# Fitting a minibinder to a bacterial RimI-like acetylase

This site on a bacterial ribosomal protein S18 acetylase RimI-like enzyme offers few large side chains to grip. Its helical parts are rich in alanine, and its loops mix aspartates and backbone polar groups with patches of nonpolar surface. A binder has to fit closely against small groups while finding partners for the polar atoms it covers.

Target sequence: MAVTIRLLGSADAALIATAADVFDHCPQAHLTAEFLQDPRHHLIAAIDDSQLVGFISAVHYVHPDKPAELWINEVGVAPSHQGQGIGRQMLRLVLEHGKKLGCVNAWVLTDRNNPAAMRLYAGAGGVEAEKPAVMFEFGLEGGESITESQP

Starting minibinder, 93 residues: MSFRGKERFDLFRRLVAELGPDDYLFAAAFLALRAVNARSEERRRKYLKHALQAAIDAGLSEEEAREGLRELIRAFRETDEEAVRRILRRLRR

Predicted structure:
């Protein structure tokens, strides 16, 4: 069965809605439209028989003093389609797209406990960063305080 | 995929070709079909959750979406192409 790999545009919004096997939460029309209309957001899809079975989401961003960079945000392939090289094909296309956008590098974060992702990125020529990095998260919902309470 | 599952997909493909282009209502119908063909209760519930959102995004109220999906699921289970056609035409405004 042939899988088509391509960049999505605004006309593909309803296709994203079919993607129950790859998105964590239900796609919503207004969020999908905002994503697809934004020239800095990019979605590469793997499509099998009119169903989205894999995707890469990415953002390119600009700097005031250096060339653009591509952030590869999410990579997902439905369990039914894993192990078929789909992730590699999508990754190749998003990197080609970033180059066309003028990006001089691309980067992605992954969990060392995810050997499939580690193999995917290394196999595509990714080089693990020399210096260790730490991801900090800040909660931005509601009125909840980030600071610890004090007696 | 079972013979009944393949028959339901072929039915849906014919209806998409007859009734028009990809849209949120047809995404909802596709997901209802996936729920009917689902092999686990977990997948069935996930597909129905996504189908409800797609139907709401097609412009249906939540009540209309739930009722419409119930009708579509029954029609798909019975492989009743005429019923599916009538339901989709009614829901499309």
């Amino acid at each position: 069965m042939a899988v088509t790999i391509r960049l999505l545009g605004s006309a593909d919004a309803a296709l994203i809605a079919t993607a129950a096997d790859v998105f964590d939460h239900c796609p919503q029309a207004h969020l999908t439209a905002e994503f697809l209309q934004d020239p800095r957001h990019h979605l590469i899809a793997a499509i099998d028989d009119s169903q989205l079975v894999g995707f890469i989401s990415a953002v390119h961003y600009v700097h005031p003093d250096k060339p653009a960079e591509l952030w590869i945000n999410e990579v997902g392939v439905a369990p039914s389609h894993q192990g078929q090289g789909i992730g590699r094909q999508m990754l190749r296309l998003v990197l080609e797209h970033g180059k066309k956008l003028g990006c001089v590098n691309a980067w992605v974060l992954t969990d060392r406990n995810n050997p499939a992702a580690m193999r995917l990125y290394a196999g595509a020529g990714g080089v693990e960063a020399e210096k260790p990095a730490v991801m900090f998260e800040f909660g931005l919902e509601g009125g909840e305080s980030i600071t610890e309470s004090q007696p | 995929m079972s013979f009944r599952g393949k028959e339901r997909f072929d039915l849906f493909r014919r209806l998409v070709a007859e009734l028009g282009p990809d849209d949120y209502l047809f995404a909802a119908a596709f997901l209802a079909l996936r729920a009917v063909n689902a092999r686990s209760e977990e997948r069935r519930r996930k597909y129905l959750k996504h189908a409800l959102q797609a139907a709401i995004d097609a412009g249906l109220s939540e009540e209309e979406a739930r009722e419409g999906l119930r009708e579509l699921i029954r029609a798909f289970r019975e492989t009743d192409e005429e019923a599916v056609r009538r339901i989709l035409r009614r829901l499309r405004r």

At the outset, binder helix 2 lies against the target's alanine-rich stretch, helix 3 follows the loop around target Cys26, and binder Arg13 reaches from helix 1 to target Asp49. Each variant is made from the parent, meaning the best design so far, and all replacements are in the binder. The structures and the direction of every binding change come from computation, without experimental confirmation.

## 1. H50R

H50R, in helix 3, is predicted to impair binding severely. The parent's His50 rests against target Ala20 and Cys26. A long, charged arginine may suit that surface poorly, but the variant cannot be placed reliably on the target, so its contacts are unknown.

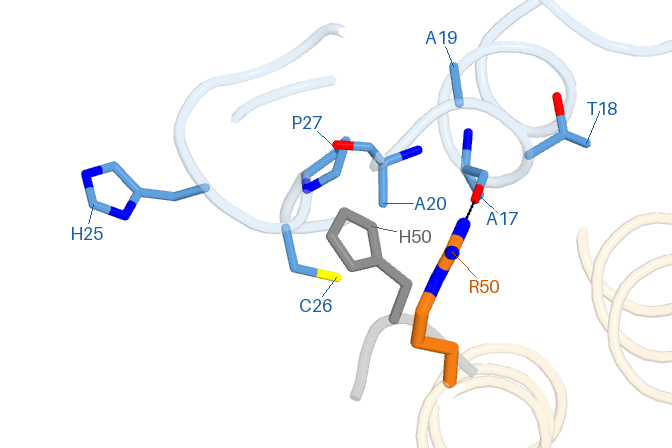
H50R near target Ala20 and Cys26, with the old side chain gray, the new one orange and target residues blue. Throughout, dashed lines are the polar contacts of just the one model drawn; only those that persist from model to model count as bonds in the text.

## 2. Q53H

With Q53H, computed binding goes down. Gln53, in helix 3, lies against target Cys26 and Gln28. Histidine keeps Cys26 and hydrogen-bonds to the backbone of target Pro27, but loses Gln28, apparently an unfavorable exchange.

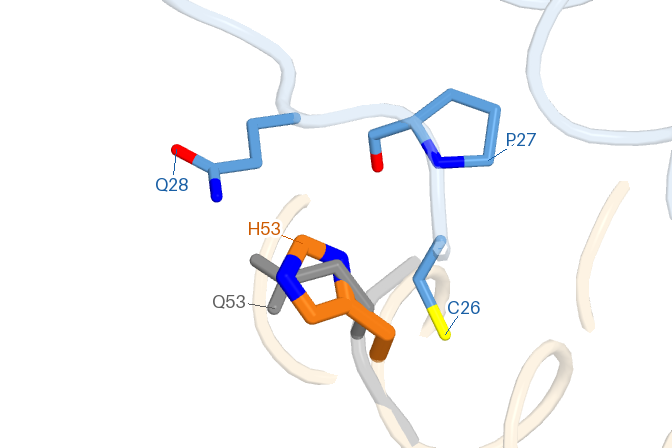
Q53H beside target Cys26, Pro27 and Gln28.

## 3. A27T, R34L and H50F

Together, A27T, R34L and H50F score far below the parent, and no dependable binding geometry emerges. In the parent, Ala27 of helix 2 skims target Ala14, Ala17 and Thr18, while Arg34 forms a salt bridge with target Asp21 and a hydrogen bond to Gln51. Leucine can make neither polar bond, although this variant cannot assign blame to any one replacement.

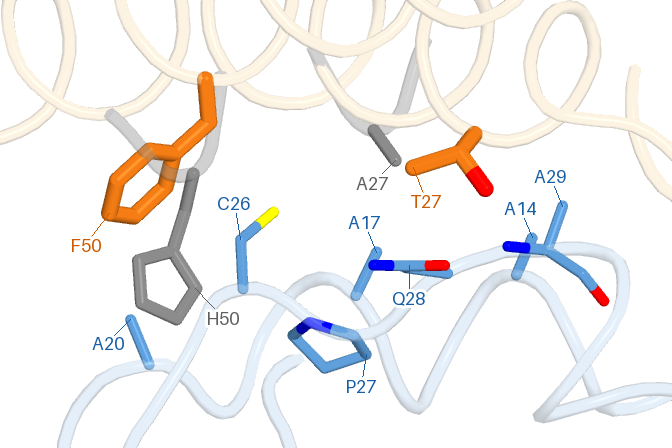
H50F and A27T among target residues including Ala14, Ala17, Ala20 and Cys26.

## 4. L15F, K49R and H50R

Combining L15F, K49R and H50R is expected to reduce affinity sharply, and the complex is again too uncertain to interpret. Binder Leu15 has no persistent target contact in the parent, and Lys49 lies against target Cys26. H50R was very damaging alone, so it could account for the result.

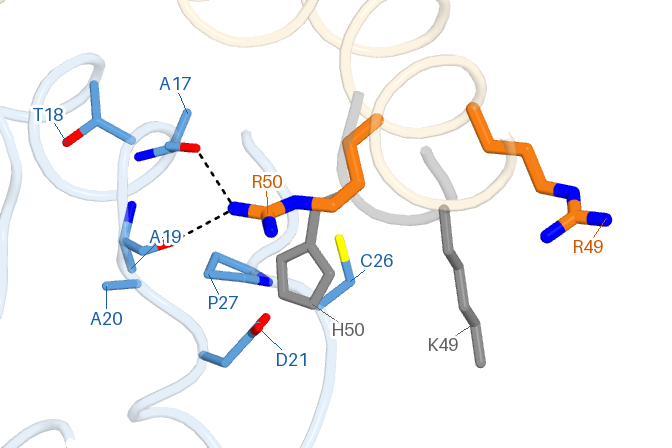
H50R and K49R near target Ala20, Asp21, Cys26 and Pro27.

## 5. H50F

H50F alone is predicted to improve binding, and this variant becomes the parent. Where histidine met target Ala20 and Cys26, phenylalanine also reaches Ala19, Phe23, His25 and Pro27. The larger, nonpolar ring seems to fill this loop more completely. The loss in variant 3 therefore points to A27T, R34L or both.

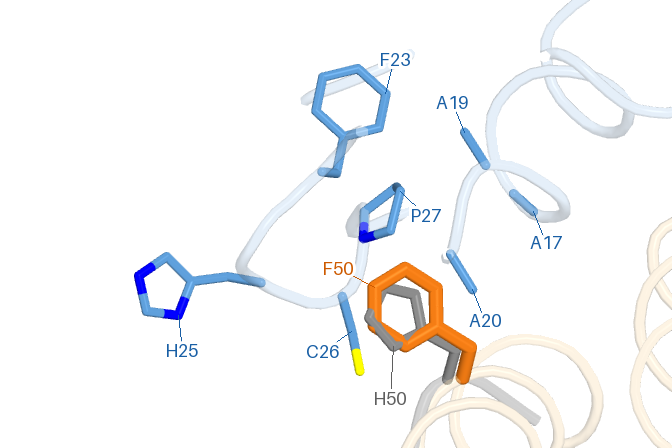
H50F with target Ala19, Ala20, Phe23, His25, Cys26 and Pro27.

## 6. Y24F, R43E and K49R

The variant carrying Y24F, R43E and K49R scores below the parent. In helix 2, Phe24 retains tyrosine's contacts with target Ala13, Ala14, Ala17 and Ala29. In helix 3, Glu43 loses the salt bridge that Arg43 made with target Asp21, and Arg49 only grazes target Cys26. Reversing a charge near an aspartate is a plausible cause, though it is not tested separately.

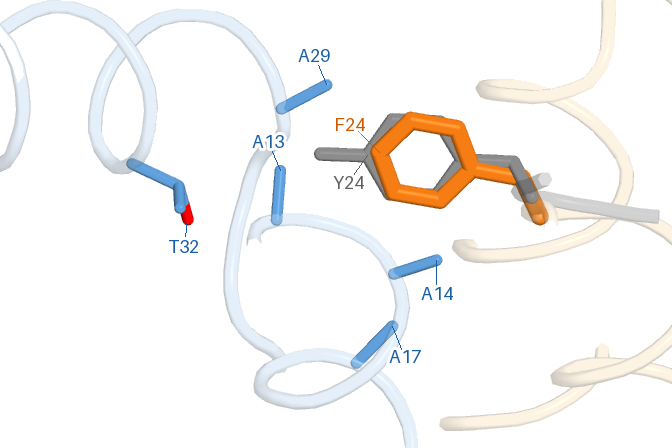
Y24F beside target Ala13, Ala14, Ala17, Ala29 and Thr32.

## 7. R34K

R34K leaves computed binding essentially unchanged, and the parent stays. Lysine preserves the salt bridge to target Asp21 but drops the hydrogen bond to Gln51, suggesting that this bond is dispensable when the charge pair survives.

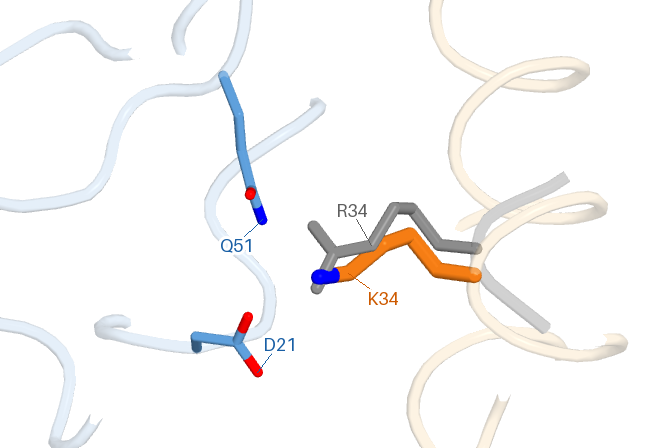
R34K with target Asp21 and Gln51.

## 8. Y24F, F30L and R34K

Y24F, F30L and R34K, all in helix 2, are together expected to enhance affinity, and all are carried forward. Phe24 covers target Ala13, Ala14 and Ala17 but no longer Ala29. Leu30 meets target Thr18 and Gln51, as phenylalanine did, and Lys34 pairs with target Asp21 while both touching and hydrogen-bonding to Gln51. Binder Asp57 loses its hydrogen bond to the backbone of target Ala29.

The contacts offer no clear reason for the gain. Leu30 and Lys34 may fit better around target Gln51 as a pair, but no single replacement can be credited.

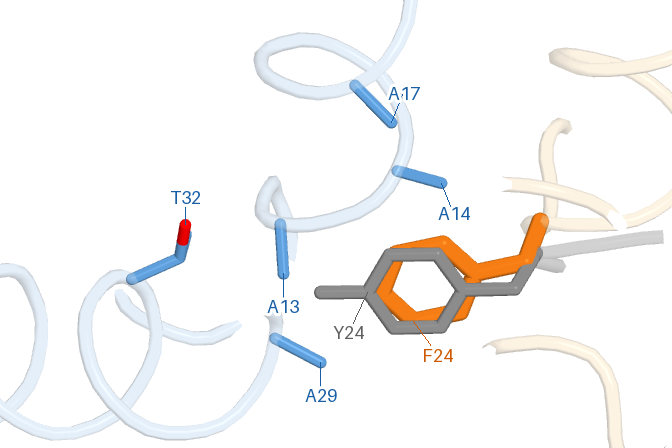
Y24F shown with target Ala13, Ala14, Ala17, Ala29 and Thr32.

## 9. D22E

With D22E, computed binding goes up, giving a new parent. Asp22, in the loop before binder helix 2, only brushes target Ala14, whereas glutamate hydrogen-bonds to target Ser50. The charge is the same, so the benefit probably comes from the reach of an extra methylene.

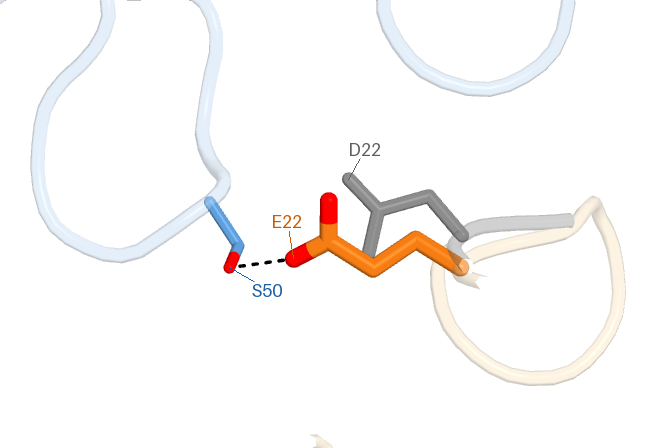
D22E beside target Ser50.

## 10. K49R

K49R alone scores about level with the parent and is not kept. Lysine's contact with target Cys26 becomes marginal with arginine, at little apparent cost. This strengthens the suspicion that R43E hurt variant 6.

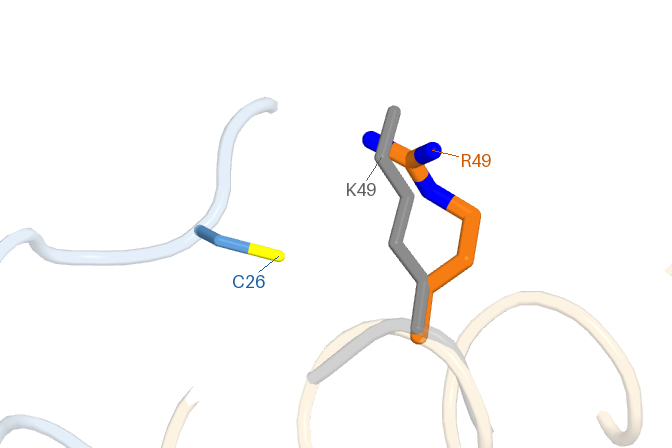
K49R next to target Cys26.

## 11. I56L

I56L is predicted to leave binding much as it is, so the parent is retained. Neither isomer engages the target steadily from this helix 3 position. Binder Phe9 gains a contact with target Asp49, without evident benefit.

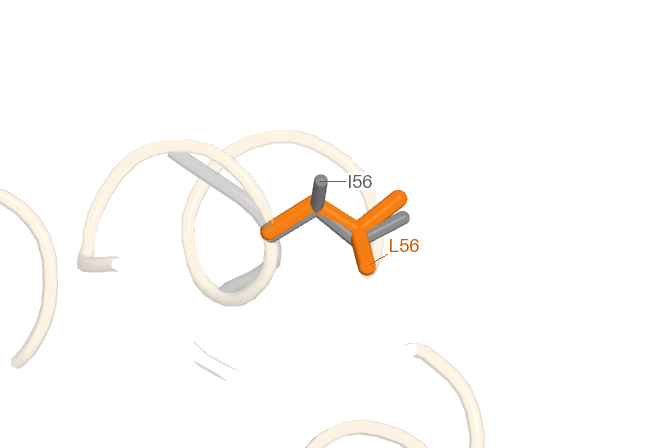
I56L, with no target residue close enough to draw.

## 12. V16A

V16A, in helix 1, is expected to reduce affinity. Valine has no lasting target contact, and alanine only glances target Ser50, but binder Glu22 loses its hydrogen bond to that serine. Valine's bulk may help position the binder loop that follows.

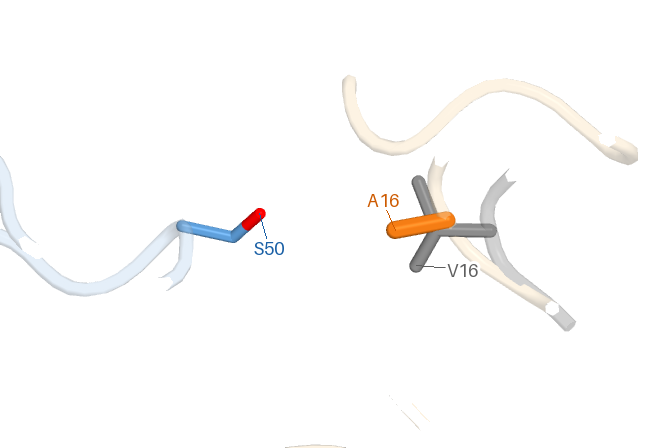
V16A near target Ser50.

## 13. F50R

F50R sends computed binding steeply down, leaving no trustworthy model of the complex. As in variant 1, a flexible cation appears to be a poor substitute for a ring against the target loop from Ala19 to Pro27.

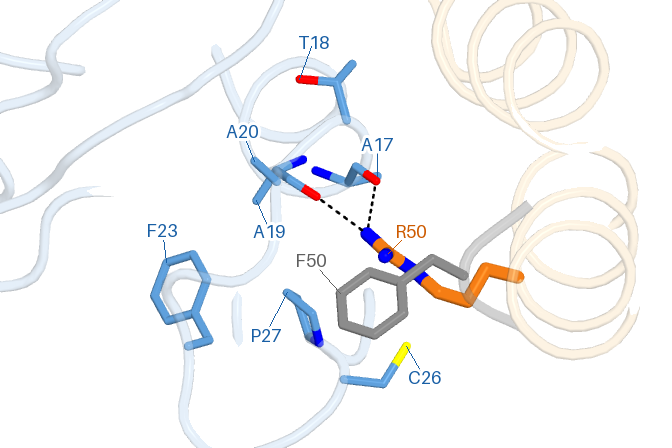
F50R among target residues including Ala19, Ala20, Phe23, Cys26 and Pro27.

## 14. F50L

F50L scores far below the parent. Its placement is also uncertain, so leucine's contacts cannot be compared with those of Phe50. Hydrophobicity alone seems insufficient: since histidine also supports a defined complex, the target loop probably prefers a flat aromatic ring.

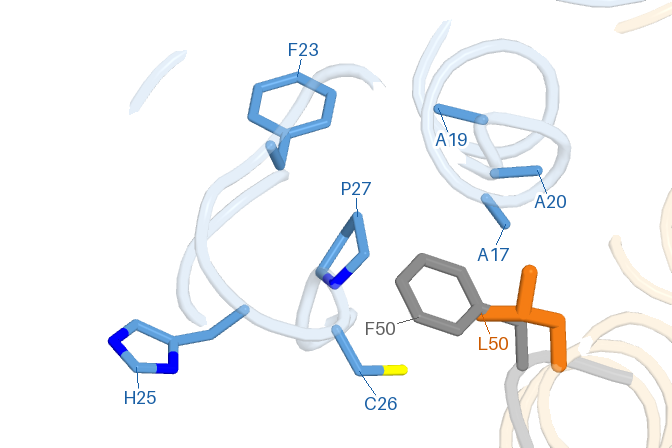
F50L with target Ala19, Ala20, Phe23, His25, Cys26 and Pro27.

## 15. A27T

A27T is predicted to impair binding greatly. Alanine makes only slight contact with target Ala14, Ala17 and Thr18. Threonine hydrogen-bonds to the Ala14 backbone and presses against the other two, while binder Glu22 loses its bond to target Ser50. Despite the added contacts, a branched side chain may crowd the closely opposed helices and shift the binder.

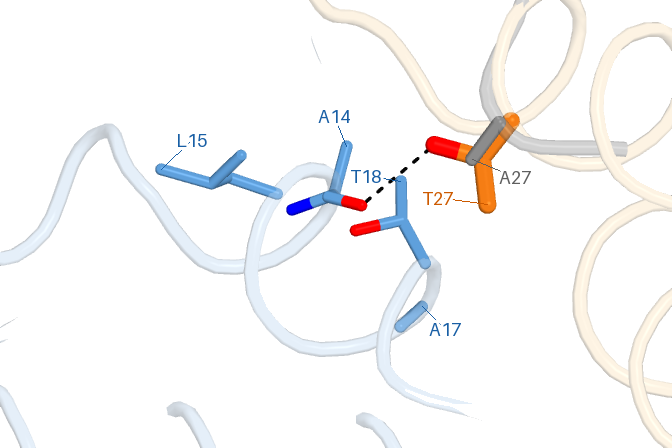
A27T beside target Ala14, Leu15, Ala17 and Thr18.

## 16. K46Y

K46Y, in helix 3, is expected to reduce affinity markedly. Lysine hydrogen-bonds to the backbone of target Ala20 and Phe23 and lies against Asp24. Tyrosine instead bonds to the backbone of Phe23 and Asp24 and leans on Ala20, and the link from binder Glu22 to target Ser50 disappears. A flexible ammonium-tipped chain probably suits this acidic loop better than a bulky, neutral phenol.

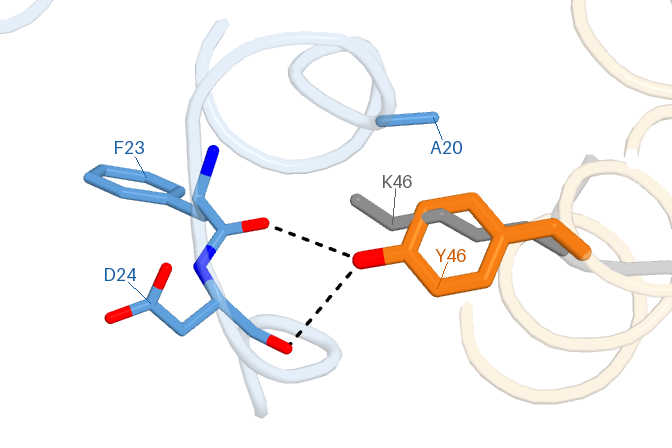
K46Y with target Ala20, Phe23 and Asp24.

## 17. R4K, E7R and L19I

With R4K, E7R and L19I, computed binding goes down. None of these helix 1 positions contacts the target consistently, before or after, yet binder Glu22 loses its hydrogen bond to target Ser50. The effect is presumably indirect and cannot be traced to one replacement.

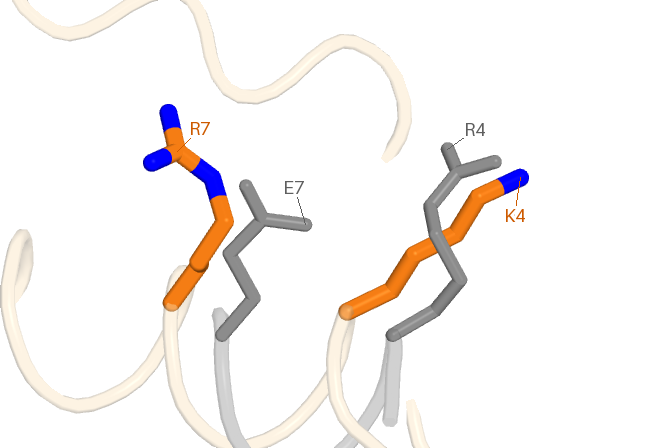
R4K and E7R, with no target residue near enough to show.

## The final design

The best design is variant 9, which carries D22E, Y24F, F30L, R34K and H50F. Its predicted binding is far better than that of the starting design, and its interface is modelled with confidence.

Final sequence: MSFRGKERFDLFRRLVAELGPEDFLFAAALLALKAVNARSEERRRKYLKFALQAAIDAGLSEEEAREGLRELIRAFRETDEEAVRRILRRLRR

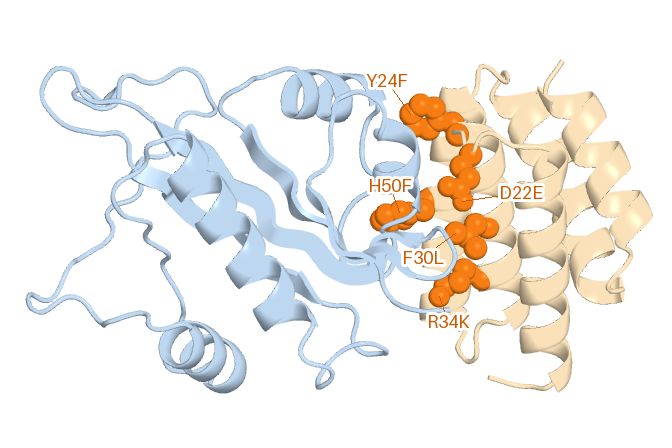
The final complex, with the target pale blue, the binder pale orange and side chains that differ from the start as orange spheres.

## What this target wants from a binder

The predictions favor an aromatic ring at binder position 50, with phenylalanine the best tried, set against the target loop from Ala19 to Pro27. Positive and polar side chains surround it: binder Lys34 and Arg43 pair with target Asp21, binder Tyr47 hydrogen-bonds to the same aspartate, and binder Lys46 engages the loop's backbone. Positions 34 and 49 accept either lysine or arginine.

Against the target's alanine-rich helix, the favored binder face is nonpolar, with Phe24, Leu30 and Leu31 around a small Ala27. Binder Arg13 pairs with target Asp49, and position 22 benefits from a glutamate long enough to reach target Ser50.

The predictions argue against arginine or leucine at binder position 50, threonine at 27, tyrosine at 46, histidine at 53 and, less certainly, an acid at 43. They also favor keeping Val16 and treating helix 1 cautiously, since residues that make no steady contact may still position those that do.